Client: The target is a family 5 glycosyl hydrolase from unclassified Alphaproteobacteria, possibly just one domain, and the binder is a nanobody.

Target: MVTNGVTLQGLDKQTARVFIIDAAIGQSIEFGNLKIIVRHCEKAPLADRQESMAFLTITEEKSKGSPENLFAGWMFASSPALSALDHPIYDVWVKECKTIKSP

Starting design: QVQLVESGGGLVQAGDSLRVSCAGSGFTFSSYDLGWFRQAPGKEREFVASILTAGFKIYADSVRGRFTISRDNAESMMYLQMNSLKPEDTAVYYCAADLGDRSGYGTRNYYEYWGQGTQVTVSS

Predicted starting complex, target first:
């Protein structure tokens, strides 16, 4: 089931802050110097659980020069270590694909 | 008692920049998630941007890359810097606040407190 929203978790390793962020698909999420856009989110049944899978892009903003692409691909809620962002300060992973009710 | 007061709206031309501000009082500003919403005539109110207590910023697709949200907790102020304005950005802009202990709800439909709004008009 394709969803219109996503729940992400982020960790700032320097402050040890863990956050849960809800966003609609296509919205831009800025966390530290990272910019995250979730392009697609889908729920699918697995044997004894439900899987959430999201396609997202993560870029790192720099004060000068072009933003650096850090991640572009699928993340799976059940396997965060397989899709972990390789960044020295921040971790980001998908917690759940979800349906956000419109106003 | 909680109050949110917007200011800085006005009439500008397409391509111009404008900064709108939101002053908060009657609550611990730093404990609240803050957001900007807008409503054009004949349309439903729509999400523009939010800034959470943890510093996360969330932008609607229609404004990302053009708008920047910020907050100054010491002055109890939130700002929306709007660059490269388009006629489609014409709306009443509202600030909103909701207690930040409800983790991660940057795009939720309901905020507890709302300002009265400030008009932004972008002529072509």
């Amino acid at each position: 089931m394709v969803t219109n929203g996503v729940t992400l978790q982020g960790l700032d390793k320097q402050t040890a802050r863990v956050f849960i962020i809800d966003a609609a698909i296509g919205q831009s999420i800025e966390f530290g110097n990272l910019k995250i856009i979730v392009r697609h989110c889908e729920k699918a049944p697995l044997a004894d659980r439900q899987e959430s899978m999201a396609f997202l892009t993560i870029t790192e903003e720099k004060s000068k020069g072009s933003p650096e692409n850090l991640f572009a691909g699928w993340m799976f809620a059940s396997s965060p270590a397989l899709s972990a962002l390789d960044h020295p300060i921040y971790d980001v992973w998908v917690k759940e694909c979800k349906t956000i009710k419109s106003p | 008692q909680v109050q949110l007061v917007e200011s800085g709206g006005g009439l500008v031309q397409a391509g111009d920049s404008l900064r709108v501000s939101c002053a908060g009082s009657g609550f611990t500003f730093s404990s609240y998630d803050l957001g900007w919403f807008r409503q054009a005539p004949g349309k439903e109110r729509e999400f523009v941007a939010s800034i959470l207590t943890a510093g996360f910023k969330i932008y609607a697709d229609s404004v990302r890359g053009r708008f920047t949200i910020s907050r100054d907790n010491a002055e109890s102020m939130m700002y929306l810097q709007m660059n490269s304005l388009k006629p489609e950005d014409t709306a009443v802009y509202y600030c909103a606040a909701d207690l930040g202990d409800r983790s991660g709800y940057g795009t939720r439909n309901y905020y507890e407190y709302w300002g009265q709004g400030t008009q932004v008009t972008v002529s072509s």

How does the binder sit?

Consultant: All structures and binding outcomes here are computed, not measured. Numbering is sequential along each chain, without an antibody scheme. In the binder's CDR2, K57 and Y59 form backbone hydrogen bonds with target E30 and S28, pairing with a strand. Binder F56 lies against target F19, I21 and F31, and binder I58 against target Q27 and I29. Framework residues touch the target around G26, Q27, S28 and I37, while N109 in CDR3 reaches target K101 and P103.

Client: Does A54->N/F56->Y/G106->E weaken binding?

Consultant: Yes, it is predicted to, and the pose changes. Binder N54 gains a backbone hydrogen bond with target G32 and touches F19 and F31. Binder Y56 gives up those two aromatic neighbours, touching I21 and I29 and bonding to the D22 backbone. In CDR3, E106 puts negative charge near target D22. Repulsion or rearranged packing could be responsible.

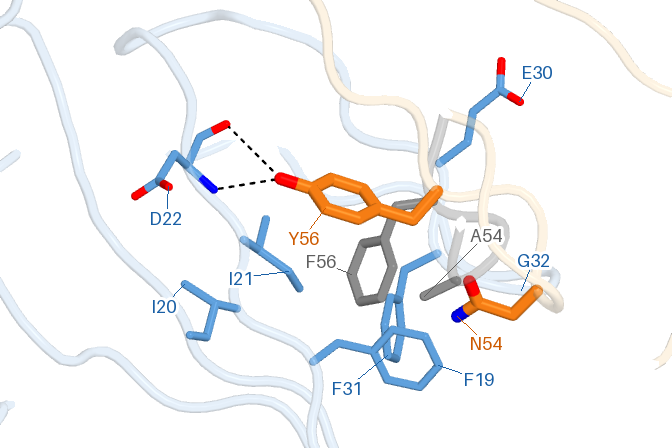
F56->Y/A54->N near target F19, I21, F31 and G32, with old side chains gray, new ones orange and target residues blue. Only one of the repeated predictions is pictured each time, with dashes for its possible hydrogen bonds; the text follows the consensus of the predictions, so the two can differ.

Client: Does K57->M/Y59->Q/G104->I lose or gain affinity relative to the running best?

Consultant: It loses a great deal of predicted affinity, with no reliable pose. The binder's strand pairing uses backbone atoms, but Y59 also rests against target S28 and E30, which glutamine may do less well. Binder G104 only grazes target I20 and I21, and isoleucine could restrict the loop there.

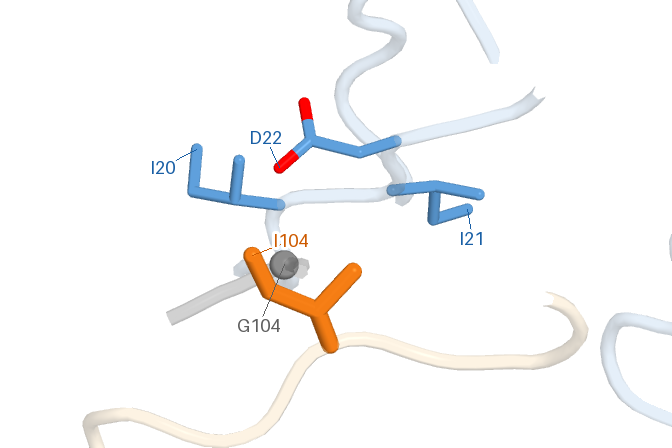
G104->I beside target I20, I21 and D22.

Client: What is the impact of Y59->R/S103->P/G106->D on binding strength?

Consultant: Predicted strength falls sharply, and the placement becomes uncertain. The binder loses its ring at 59, proline constrains CDR3 where S103 has no lasting contact, and aspartate replaces a glycine near acidic target D22. Any of these could contribute.

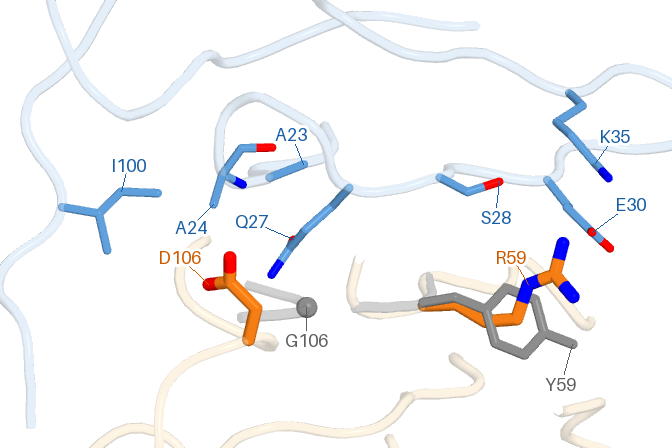
Y59->R/G106->D laid onto the earlier pose, with target A23, S28, E30 and I100.

Client: Is A54->G/K57->R/D98->N harmful or helpful to the complex?

Consultant: Very harmful in the prediction, leaving no trustworthy pose. Binder A54 and D98 have no stable target contacts, and arginine keeps the charge and backbone of K57, so the contacts don't explain this.

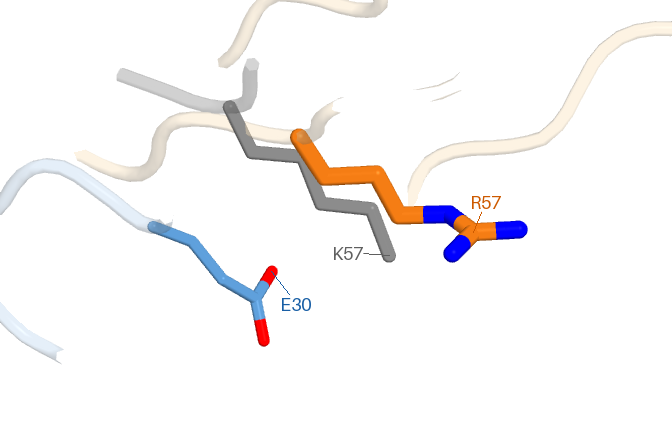
K57->R beside target E30.

Client: Would I58->R/S103->A/Y105->H lose grip on the target?

Consultant: Yes, its predicted grip loosens greatly, without a settled pose. Binder I58 lies against target Q27 and I29, where a long charged chain may fit poorly. Binder S103 and Y105 have little contact to lose, though their substitutions may matter too.

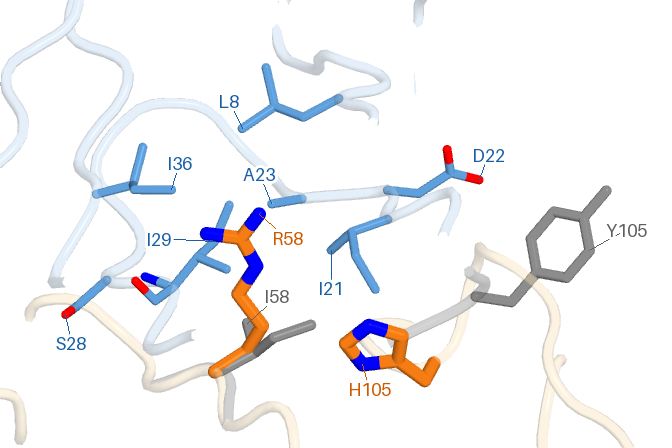
I58->R/Y105->H laid onto the earlier pose, with target I21, D22, S28 and I29.

Client: Does A54->G/F56->S/K57->T weaken binding?

Consultant: Yes, severely, according to the model, which cannot place it reliably. Serine is probably too small and polar to replace binder F56 against target F19, I21 and F31. Its effect can't be separated from the other CDR2 changes.

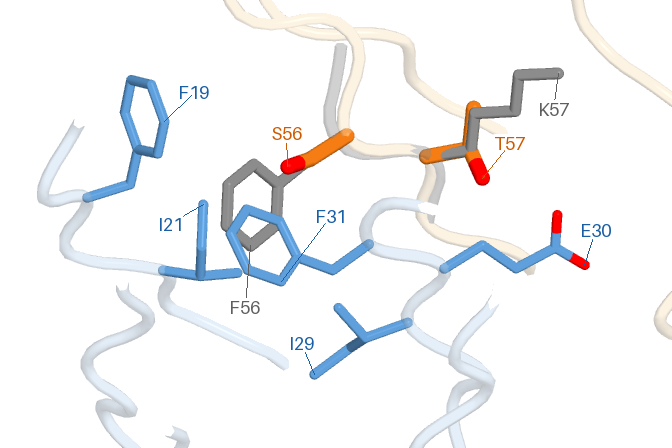
F56->S/K57->T laid onto the earlier pose, with target F19, I21, E30 and F31.

Client: Does A54->W/K57->N/S103->Q lose or gain affinity?

Consultant: It is expected to lose heavily, and no dependable pose emerges. Binder A54 and S103 have no consistent contacts, and K57 bonds to target E30 through its backbone. Tryptophan might crowd CDR2, but the contacts leave the cause open.

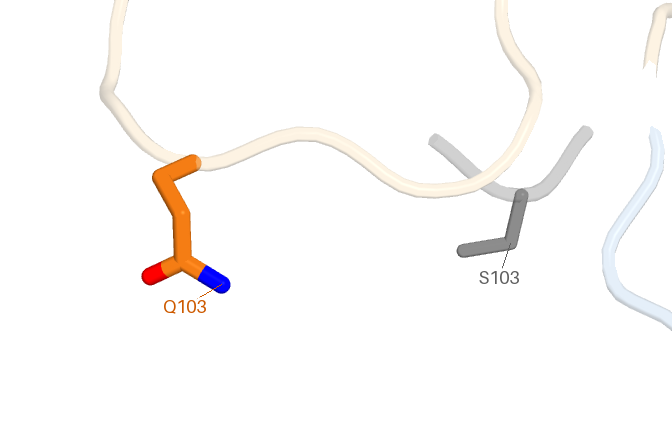
S103->Q laid onto the earlier pose, with no target residue close enough to draw.

Client: How does F56->I/Y59->F affect binding strength?

Consultant: Predicted strength rises greatly, making this the running best. Binder I56 keeps target F19, I21 and F31 as neighbours, so this hydrophobic patch doesn't require an aromatic partner. Binder F59 retains the backbone bond to target S28 and packing against E30, though it no longer packs against S28. A better nonpolar fit is plausible, but such similar contacts don't explain the size of the gain or show which substitution supplies it.

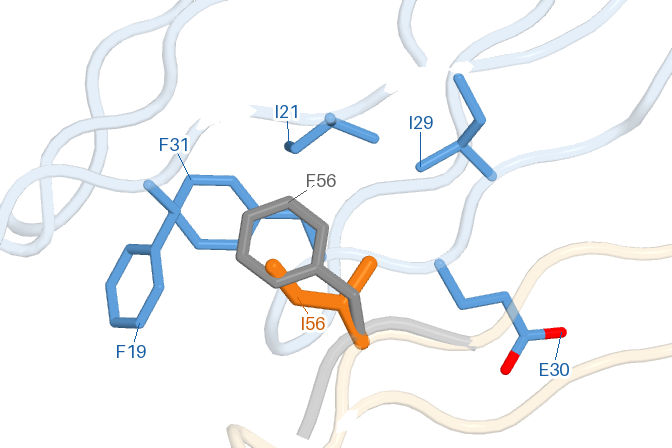
F56->I among target F19, I21, I29 and F31.

Client: Is A54->S/S103->R/G106->Y harmful or helpful?

Consultant: Helpful, the model predicts, and all three are carried forward. Binder S54 touches target F19, as alanine does in the preceding design. Binder R103 goes from brushing target I20 to packing against I20 and D22, with a salt bridge to D22 and a hydrogen bond to T7, despite nearby positive K98. Binder Y106 adds contacts with target D22, A23 and I100 and a hydrogen bond to K98. This broader CDR3 footprint probably accounts for the gain.

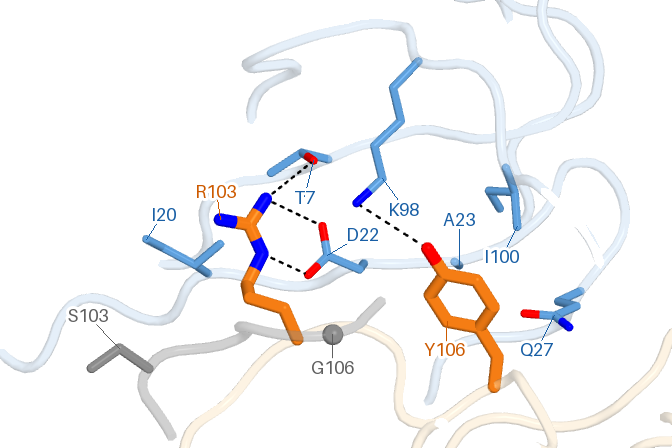
S103->R/G106->Y near target T7, D22, K98 and I100, with the old binder laid onto the new pose.

Client: Would I58->R alone lose grip?

Consultant: Yes, the modelled grip loosens drastically and the pose becomes unreliable. Here one substitution is enough. Binder I58 meets target Q27 and I29 between the two strand-pairing positions, and I infer that this space suits a compact hydrophobic chain better than a long charged one.

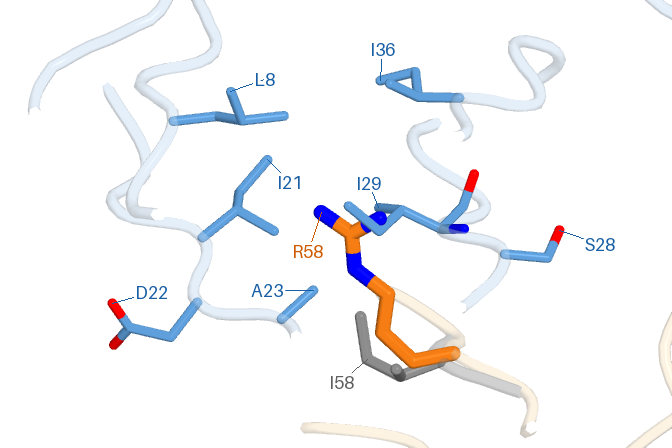
I58->R laid onto the earlier pose, with target I21, S28 and I29.

Client: Does S54->I/I56->T weaken binding?

Consultant: Yes, a large loss is predicted, with no convincing pose. Threonine branches like binder I56 but offers a hydroxyl to hydrophobic target F19, I21 and F31. Isoleucine at 54 could also crowd target F19.

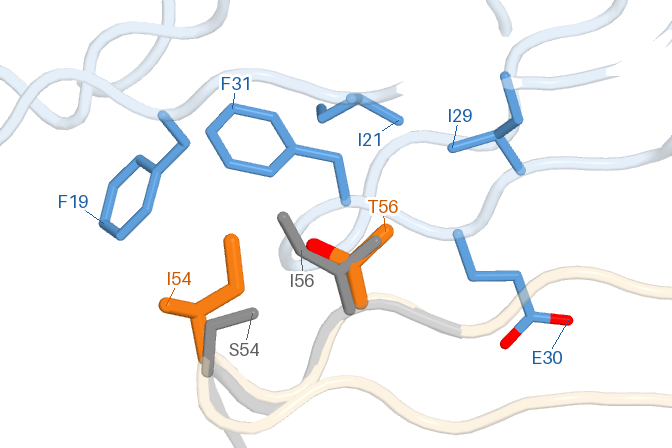
I56->T/S54->I near target F19, I21 and F31.

Client: Does S54->G/I58->Y/F59->Y lose or gain affinity?

Consultant: Computed affinity drops steeply, and the binder has no clear placement. Glycine removes the side chain beside target F19, and tyrosine at 58 may be too bulky by target Q27 and I29. Binder Y59 allows a pose in the starting design, so it is unlikely to explain this alone.

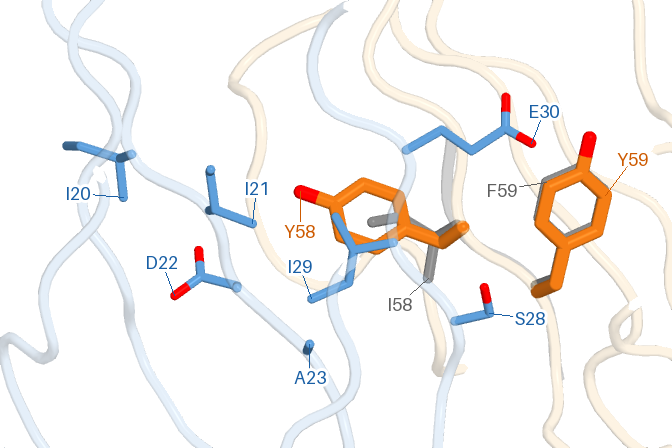
I58->Y/F59->Y near target S28, I29 and E30.

Client: What does Y105->F do to binding strength?

Consultant: Predicted strength increases, and this becomes the running best. Binder Y105 touches target D22 and bonds to its backbone. Without the hydroxyl, the ring nestles among target G5, V6, D22, A23, K98 and I100. This wider packing apparently outweighs losing both that bond and the one from binder R103 to target T7.

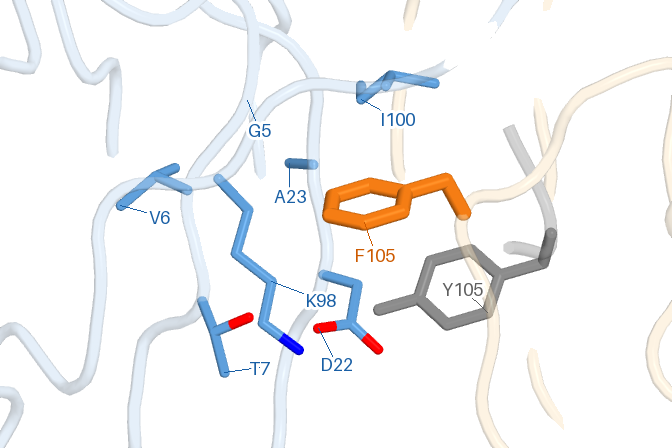
Y105->F among target G5, V6, D22, A23, K98 and I100, with the old binder laid onto the new pose.

Client: Is F105->R/N109->D harmful or helpful?

Consultant: Harmful, by prediction. Binder R105 only skims target D22, giving up the ring's broad packing, and D109 loses the contact with target P103. Binder Y106 picks up contact with D22, which seems too little to compensate.

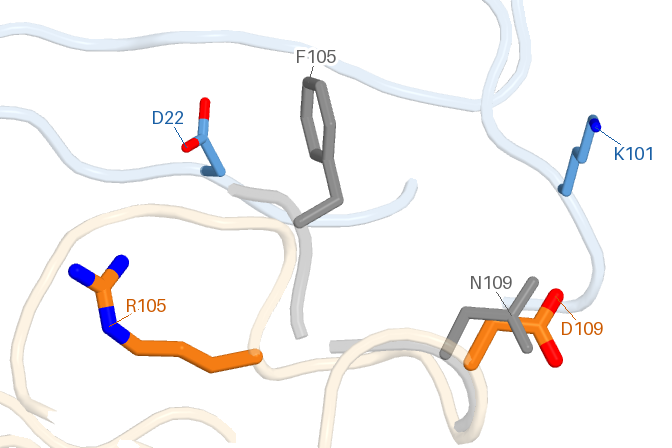
F105->R/N109->D near target D22 and K101, with the old binder laid onto the new pose.

Client: Would I58->L/F105->I lose grip?

Consultant: Yes, its expected grip is far looser, with no secure pose. Both positions stay hydrophobic, so shape may matter. Leucine branches differently from binder I58, now touching only target Q27, and isoleucine may not fill the ring's place by target V6, A23 and I100.

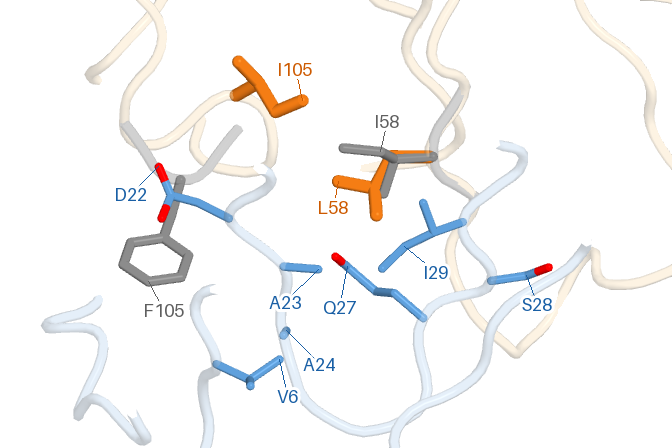
F105->I/I58->L laid onto the earlier pose, with target V6, A23, Q27 and I29.

Client: Does I56->R/F105->R/N109->K weaken binding?

Consultant: Yes, predicted binding is much weaker, and no credible pose remains. Arginines replace the binder's hydrophobic contacts with both the target's F19 patch and its V6 pocket, probably a poor match. Lysine also replaces the asparagine touching target P103.

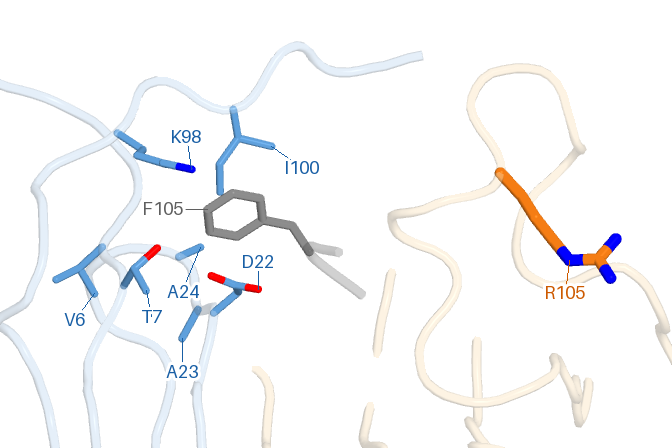
F105->R laid onto the earlier pose, with target V6, D22, K98 and I100.

Client: Which design is best overall?

Consultant: The one carrying A54->S/F56->I/Y59->F/S103->R/Y105->F/G106->Y. It is predicted to bind far better than the start, with a confidently modelled interface.

Final design: QVQLVESGGGLVQAGDSLRVSCAGSGFTFSSYDLGWFRQAPGKEREFVASILTSGIKIFADSVRGRFTISRDNAESMMYLQMNSLKPEDTAVYYCAADLGDRRGFYTRNYYEYWGQGTQVTVSS

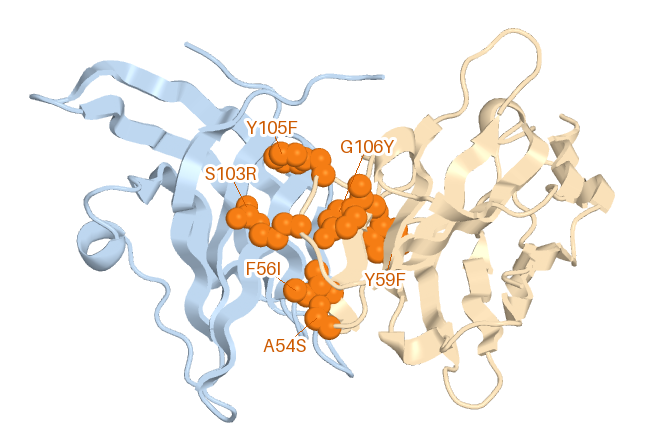
The final complex, with the target pale blue, the binder pale orange and side chains that differ from the start as orange spheres.

Client: What does this target want from a binder?

Consultant: The predictions favor backbone pairing from binder K57 and F59 to target E30 and S28, supported by nonpolar side chains: isoleucine at 56 against target F19, I21 and F31, isoleucine at 58 by Q27, and phenylalanine at 59 over E30. Binder 54 stays small beside target F19.

In CDR3, they favor phenylalanine at 105 among target V6, A23 and I100, arginine at 103 pairing with D22, and N109 against P103. Binder Y106 arrives with a gain but has no steady contact in the final model.

They argue most directly against arginine at 58. With less certainty, since these substitutions come in groups, they disfavor other replacements at 57 and 58, polar or charged chains at 56, arginine or isoleucine at 105, and acids at 106 near target D22.